# Substitutions in a minibinder against holo-ACP synthase

## The target and its site

The target was holo-ACP synthase from Streptomyces, the enzyme that attaches a phosphopantetheine arm to acyl carrier protein. Its binding site combined helices and loops, presenting aromatic and aliphatic side chains alongside several charged ones.

Target sequence: MVTVQATRLLPAESERKPSMGAAGRAVPGLPAIGIDLLYLDELDALLRRPWFLGYVYAEAELSYARTLSSERRRDFLAGRFAVKEAVLKVLDCGLFGEVLPRHIEVHRAASGRPDLRLTGSAQRRSAALGLAHIAVTLTHKRDVALALALGHPEWSPTP

Starting binder, 70 residues long: MTEAEAARIAIADMLGNLRKQVREEGFESLSEEDALNDFALLLRLIGAPHLWPIAEAMTKQVFKELRAEQ

Here is the predicted structure of the unmutated complex.
Amino acid sequence: MVTVQATRLLPAESERKPSMGAAGRAVPGLPAIGIDLLYLDELDALLRRPWFLGYVYAEAELSYARTLSSERRRDFLAGRFAVKEAVLKVLDCGLFGEVLPRHIEVHRAASGRPDLRLTGSAQRRSAALGLAHIAVTLTHKRDVALALALGHPEWSPTP
Amino acid sequence: MTEAEAARIAIADMLGNLRKQVREEGFESLSEEDALNDFALLLRLIGAPHLWPIAEAMTKQVFKELRAEQ
Repeated sequence: MVTVQATRLLPAESERKPSMGAAGRAVPGLPAIGIDLLYLDELDALLRRPWFLGYVYAEAELSYARTLSSERRRDFLAGRFAVKEAVLKVLDCGLFGEVLPRHIEVHRAASGRPDLRLTGSAQRRSAALGLAHIAVTLTHKRDVALALALGHPEWSPTP
Repeated sequence: MTEAEAARIAIADMLGNLRKQVREEGFESLSEEDALNDFALLLRLIGAPHLWPIAEAMTKQVFKELRAEQ
């Protein structure tokens, strides 16, 4: 029943005009939210390109993907792409930005839910924005993946 | 850093890997048309079609340089 709510915090990057400087910026005092929706087969051509795989995915993610059947591998990589896009929106950055997507690693928590490990440029960007935690969720049904990321600055322990 | 400056850096990184592929495996592995179509697709998927002029210009320059190496 979870309805993914579009908020004014989500970038409207499908609009015809590019955002102006303040557009897409998180409202002070509110969580940062990113969402991405992707047809699982939209990446088929790109997933065959070593240059694309090397840019988007960490080696650990690629190594795991190689253990999967081709259909499961496509679904896995496409899902990870959607999560990385959602996280980049939380970080107020695009895929062609200062944060390398391969520095946004998606792991499985003990609970079974996806969990992030931010490294390098992604970790630095998260710290610069004062985000204490970024939670992610991913679901897919048939041929669609939907990813949501939520960053929250107020979960830091008191020193 | 501006969006355009960041995009040039990211696209240059991707094009660096693409150069390596073409040098090792030839233009038949990835033509200029293939690369342009790939970037156009990627920009559409990430909602950034406004970056196309940058991607197009950089890709064409890379393939011009690769052809000159023959």

All structures and binding outcomes described here were predicted by computation, and none was measured in an experiment.

The target's helices contributed L46, W51, F52, Y55 and F81, and a loop added L95, F96 and G97. Its charged residues at the site included E42, R49 and R102. The binder met this surface mainly with its first two helices. Each step was compared with the best design so far, called the reference, which at first was the starting binder.

## Step 1: L42P and L51K

Together, L42P in the binder's second helix and L51K in its third were predicted to impair binding severely. Binder L42 had lain against target L46, F52, F81, L95 and F96, and binder L51 had also touched F96. The variant could not be placed reliably, so its contacts were unknown. Proline may have disrupted the helix, and lysine may have brought charge too near a nonpolar surface, but their effects could not be separated.

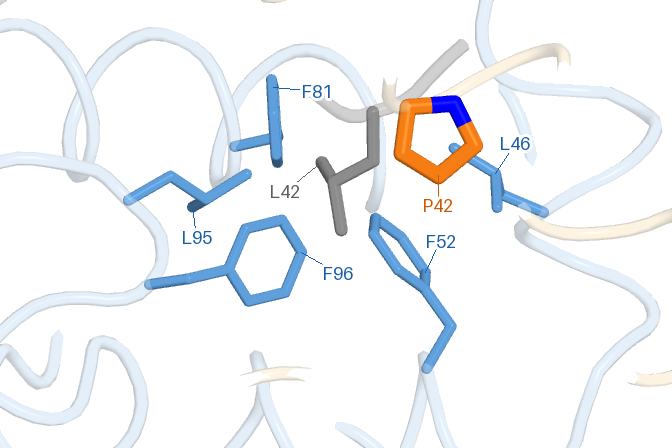
Binder substitution L42P, with the old side chain in gray, the new one in orange, and target L46, F52, F81, L95 and F96 in blue. Each close-up shows one of several predicted models, with close polar atoms joined by dashes; the description keeps to bonds found in a majority of the models.

## Step 2: A10I

Predicted affinity decreased sharply with A10I, in the binder's first helix. The alanine had rested against target Y55 and F96, whereas no dependable bound arrangement emerged for isoleucine. A larger side chain that branches close to the backbone probably did not fit where this helix approached the target.

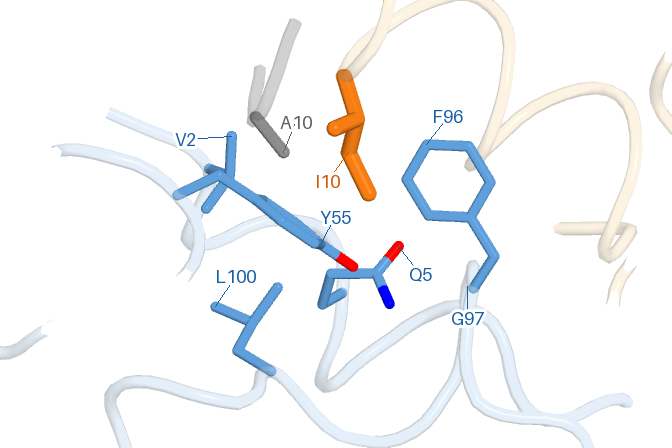
Binder substitution A10I beside target Y55, F96, G97 and L100.

## Step 3: A10G and L45K

The combination of A10G and L45K came out far ahead in the prediction and became the reference. Binder G10 only grazed target Y55, F96, G97 and L100. On the second helix, K45 kept the leucine's contact with target E42, adding a salt bridge to it and a hydrogen bond to its backbone.

The first helix also gained contacts: binder D13 reached target L100, M14 reached target F52, and N17 hydrogen-bonded to the backbone of target W51. Some contacts elsewhere disappeared, including that of binder L42 with target F81. Glycine may have let the helix settle closer while lysine complemented a negative charge, but neither substitution was tested alone.

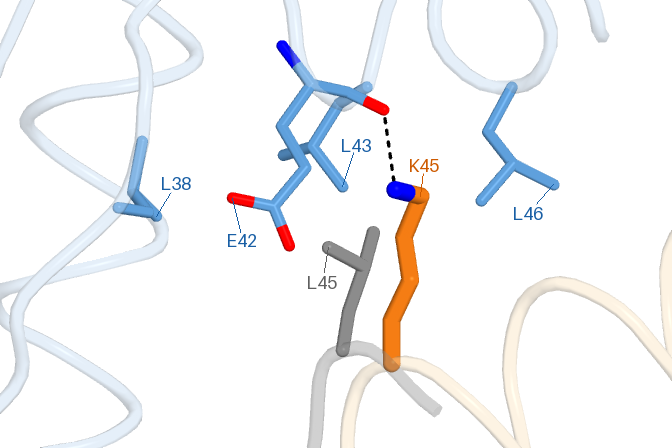
Binder substitution L45K with target L38, E42, L43 and L46.

## Step 4: D34N and F39M

D34N and F39M, both in the second helix, were expected to reduce affinity and were not kept. Binder D34 had been marginally in touch with target R49, while asparagine made no consistent contact. Binder F39 had spanned target W51 and F96, but methionine retained only F96. Either poorer aromatic packing or the removal of a negative charge near arginine could have contributed.

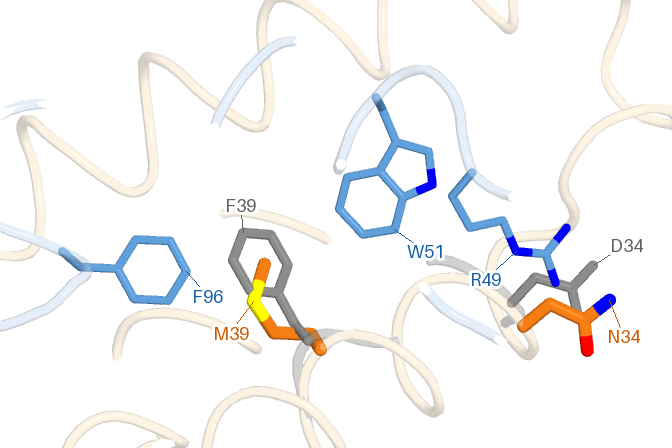
Binder substitutions F39M and D34N with target R49, W51 and F96.

## Step 5: N17P

With N17P in the first helix, the binder fell far behind in the prediction. The asparagine had hydrogen-bonded to the backbone of target W51 and G54, whereas proline simply leaned against W51. Binder Q21 also lost its hold on target P50 and W51, and new contacts at binder K45 did not compensate. Proline cannot donate hydrogen bonds and tends to bend helices, so it probably harmed both polar pairing and local shape.

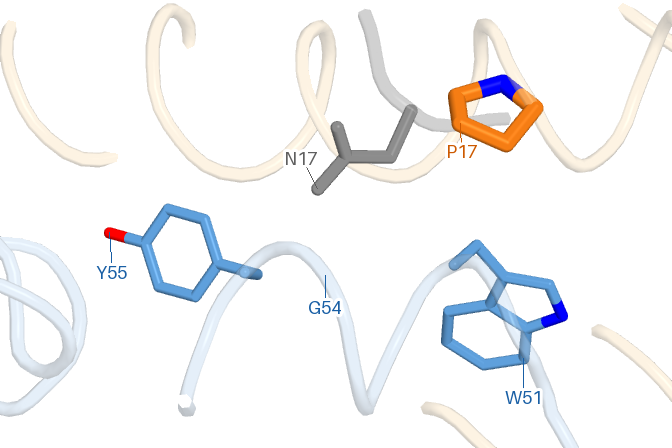
Binder substitution N17P near target W51, G54 and Y55.

## Step 6: A7Y

A7Y, also in the first helix, was predicted to impair binding greatly. Alanine had only skimmed target F96 and G97, and tyrosine made fuller contact with F96, so the contacts alone did not explain the result. One possibility was that a bulky ring hindered the helix's close approach to the target loop.

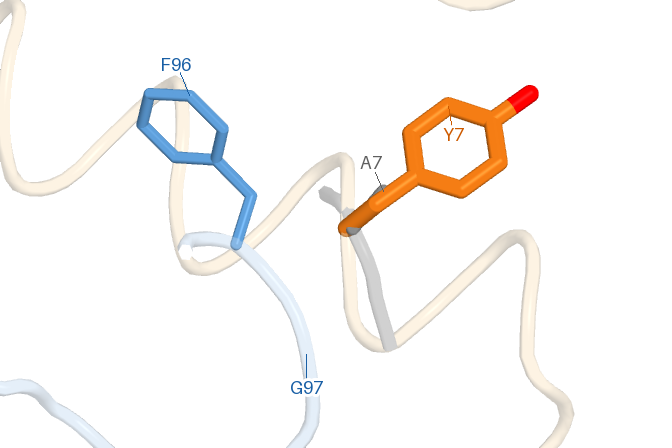
Binder substitution A7Y next to target F96 and G97.

## Step 7: L30F

Predicted affinity was essentially unchanged by L30F, in the loop between the binder's first two helices. Both side chains lay against target R49 and W51. Binder D38 gained a hydrogen bond to target W51, while binder N17 lost its bond to that residue's backbone. The position apparently accepted either hydrophobic side chain, and the reference kept leucine.

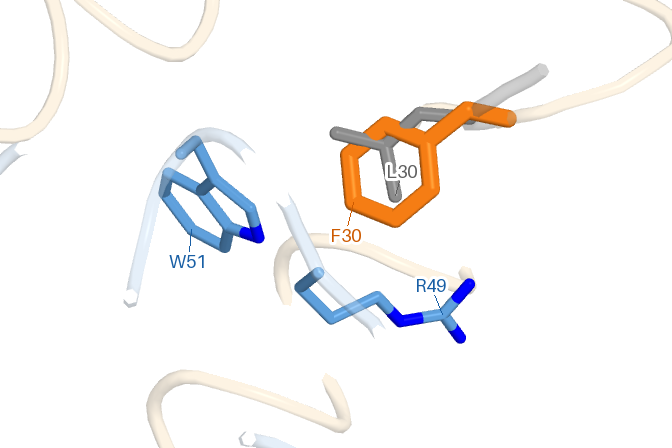
Binder substitution L30F with target R49 and W51.

## Step 8: L42Y

The second-helix substitution L42Y was expected to reduce affinity substantially. Tyrosine preserved contacts with target L46, F52 and F96, and exchanged target L95 for F81. Elsewhere, binder N17 lost its hydrogen bond to target W51, and binder A35 lost contact with the same residue. A rigid ring with a polar hydroxyl may have fitted this nonpolar hollow poorly and shifted the surrounding interface.

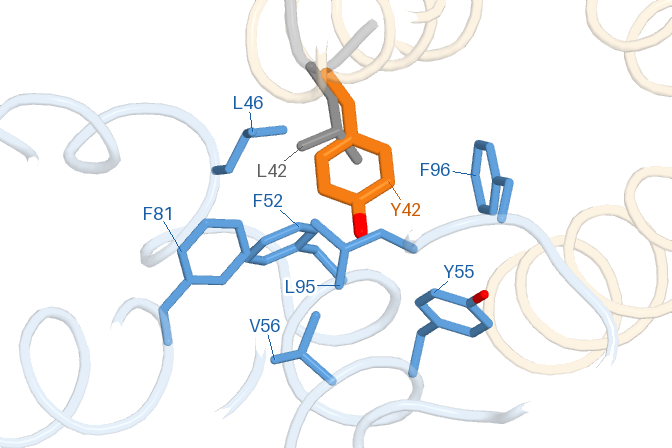
Binder substitution L42Y among target L46, F52, Y55, F81, L95 and F96.

## Step 9: M14F

M14F, in the first helix, came out about level in the prediction and was not carried forward. Like methionine, phenylalanine touched target W51, F52, Y55 and F96. A backbone hydrogen bond appeared between binder G10 and target G97, while some interactions with target W51 and R49 vanished. The aromatic cluster seemed able to accommodate another ring without any net benefit.

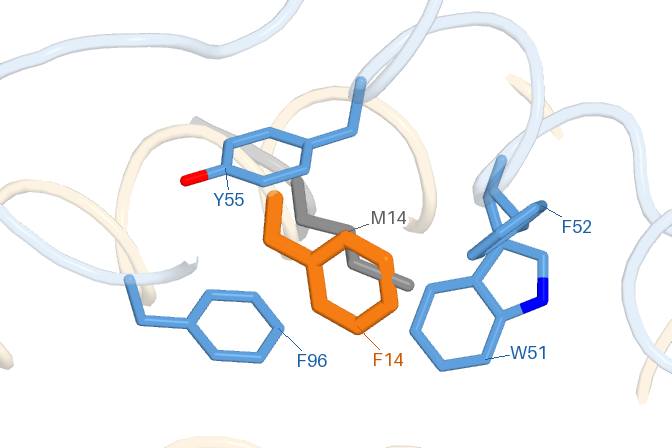
Binder substitution M14F among target W51, F52, Y55 and F96.

## Step 10: D13N

Predicted affinity decreased when the first helix carried D13N. Contacts with target Y55 and L100 remained, but the salt bridge to target R102 became a hydrogen bond. Aspartate and asparagine are nearly the same shape, so the comparison suggested that the negative charge itself mattered opposite this arginine.

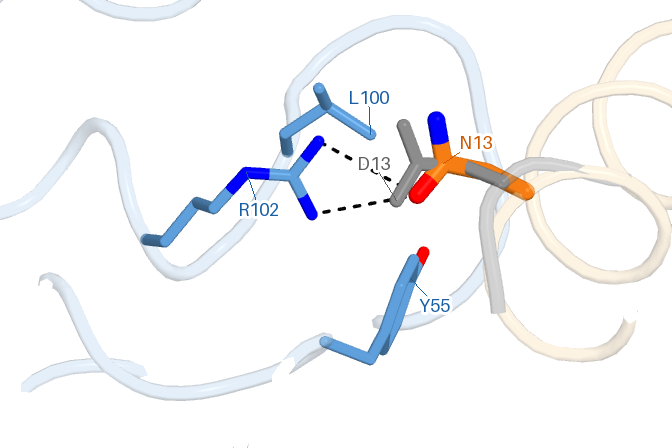
Binder substitution D13N beside target Y55, L100 and R102.

## Step 11: K45I

K45I, in the second helix, was predicted to improve binding, and the reference now carried G10 and I45. Isoleucine gave up lysine's salt bridge and hydrogen bond with target E42, but stayed against that residue and also reached target L43. Binder L42 regained contact with target F81.

Nonpolar packing appeared to be worth more here than the charge pair, perhaps because a salt bridge must repay the cost of stripping water from both partners. The result also cautioned against attributing the gain in step 3 to lysine's charge.

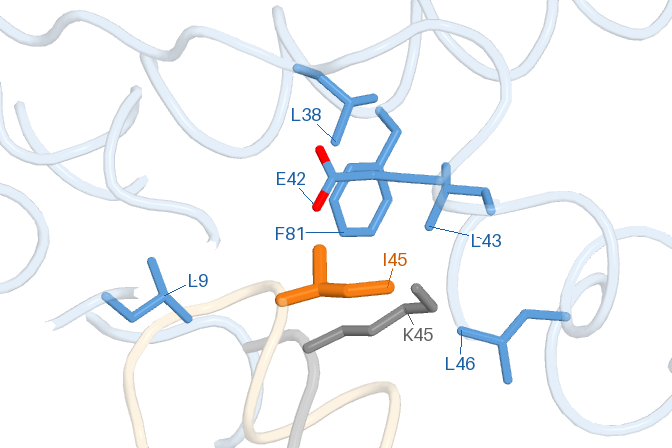
Binder substitution K45I with target L9, L38, E42, L43, L46 and F81.

## Step 12: L42W and P49K

Pairing L42W with P49K put the binder far behind the new reference in the prediction. Tryptophan kept target L46, F52 and L95 and reached Y55, but lost leucine's contacts with F81 and F96. Binder position 49, in the third helix, had no stable target contact as either proline or lysine. An oversized ring at position 42 was a plausible cause, consistent with L42Y, although an effect of P49K on the binder's fold could not be excluded.

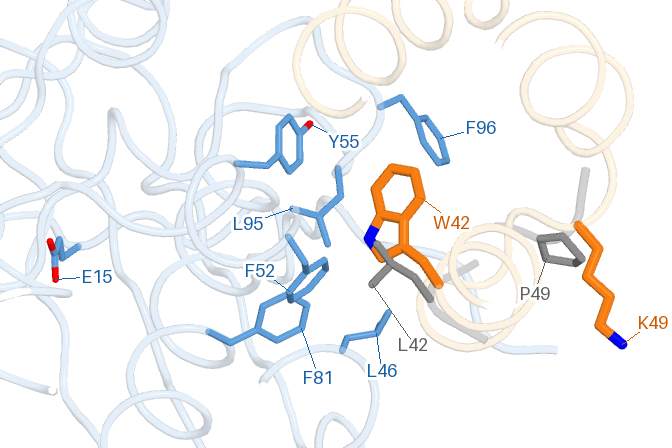
Binder substitutions L42W and P49K with target residues including L46, F52, Y55, F81, L95 and F96.

## Step 13: L43S

L43S, in the binder's second helix, made little difference to predicted affinity and was not adopted. Serine still touched target F96, as leucine had. Contacts grew around the target's F96 to E98 loop, while others with target W51, F52 and G54 were lost. A large hydrophobic side chain seemed dispensable at this position.

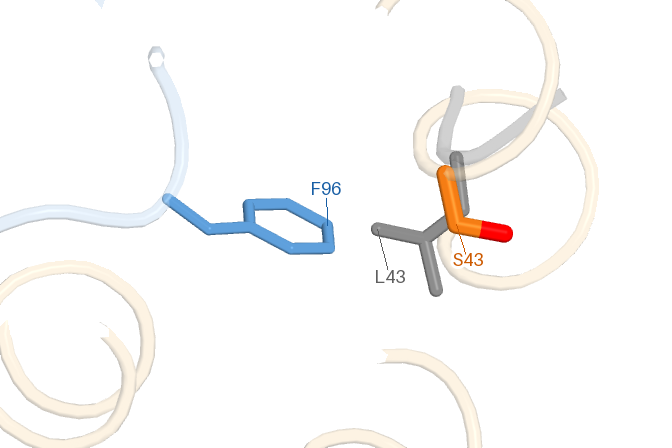
Binder substitution L43S next to target F96.

## Step 14: F39Y

The prediction placed F39Y roughly even with the reference, which retained phenylalanine. From the second helix, either ring spanned target W51 and F96, and the added hydroxyl appeared to be tolerated. This fitted a preference for an aromatic residue here, though the methionine in step 4 had not been tested alone.

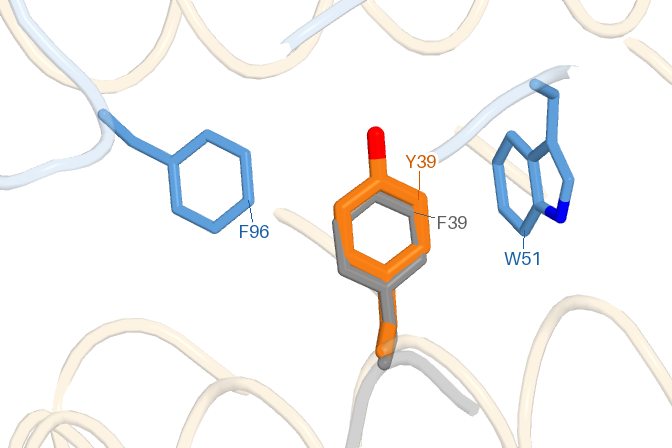
Binder substitution F39Y with target W51 and F96.

## Step 15: I11F

A large decrease in predicted affinity followed I11F in the first helix. Both residues contacted target F96, but elsewhere binder M14, N17 and A35 lost contact with target F52, G54 and W51, respectively. The longer ring may have displaced the helix. Similar losses had been tolerated with L43S, however, so the contacts did not fully explain the size of the effect.

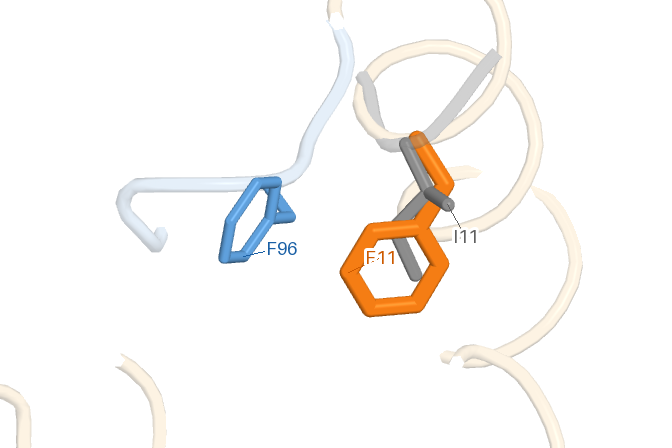
Binder substitution I11F beside target F96.

## Step 16: L15K

L15K, another first-helix substitution, was expected to reduce affinity. Leucine had only brushed target W51, and lysine had no persistent target contact. Binder G10 gained a backbone hydrogen bond with target F96, but other interactions with target W51 and F52 were lost. The effect may have been indirect, with leucine helping to support the binder's own helical packing.

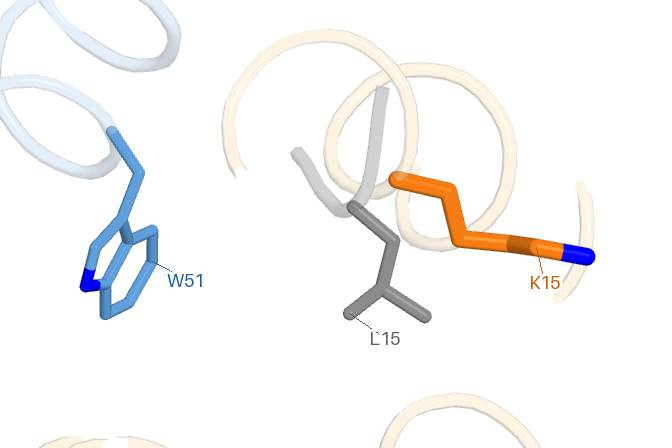
Binder substitution L15K near target W51.

## Step 17: I11N and L18Y

Introduced together in the first helix, I11N and L18Y were predicted to impair binding markedly. Asparagine scarcely reached target F96, against which isoleucine had rested, while tyrosine maintained leucine's contact with target W51. Binder M14 lost target F52, and binder N17 lost its hydrogen bond to target W51. Reduced nonpolar cover of F96 was a reasonable explanation, but crowding by the tyrosine could also have contributed.

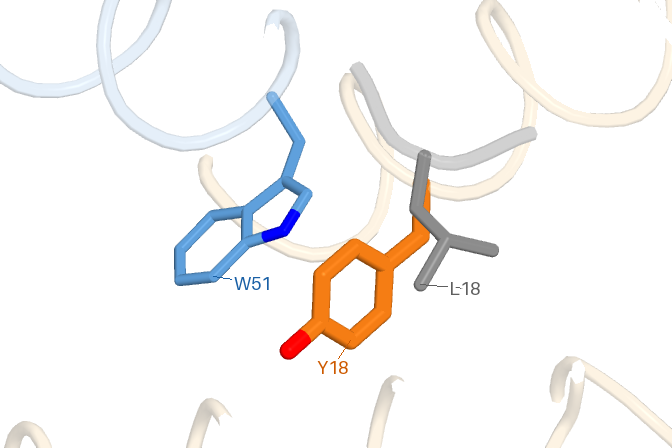
Binder substitution L18Y next to target W51.

## The final design

The best design was the reference established in step 11. It differed from the start by A10G and L45I, came out far ahead of it in the prediction, and had a confidently modelled interface.

Final sequence: MTEAEAARIGIADMLGNLRKQVREEGFESLSEEDALNDFALLLRIIGAPHLWPIAEAMTKQVFKELRAEQ

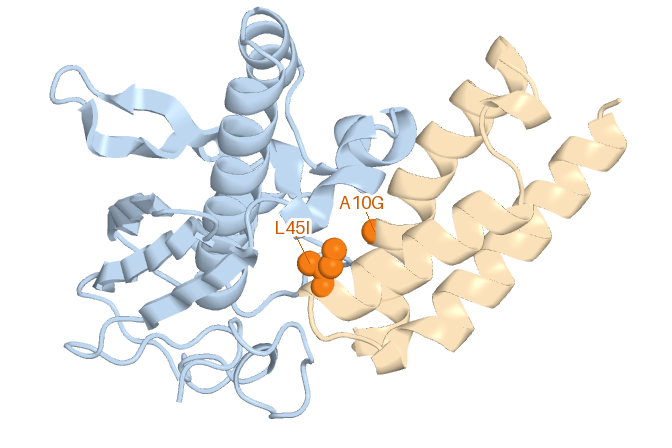
The whole final complex, with the target in pale blue, the binder in pale orange, and the changed positions, A10G and L45I, marked by orange spheres.

## What this target wants from a binder

The predictions favored a closely fitted hydrophobic surface around target W51 and F96. Binder M14 and F39 spanned both residues, with phenylalanine tolerated at position 14 and tyrosine at 39. Binder I11 lay against target F96, while L42 and I46 met target F81, L95 and F96. Aliphatic side chains fared best among those tried at positions 11 and 42. The leading combination had glycine at binder position 10, close to the target loop, and isoleucine at 45, against target E42 and L43. Binder positions 30 and 43 each tolerated the alternative tried.

Among polar interactions, the predictions favored a negative charge at binder position 13, facing target R102, and a hydrogen-bonding asparagine over proline at 17. Binder D38 also formed a salt bridge with target R49, although its contribution was never tested.

The changes to avoid, according to the predictions, were added bulk at binder positions 7 and 10, aromatic rings at 11 and 42, lysine at 15, and proline within the two interface helices. Although the site was rich in aromatic residues, no added ring improved predicted binding, which suggested that fit mattered more than side-chain size.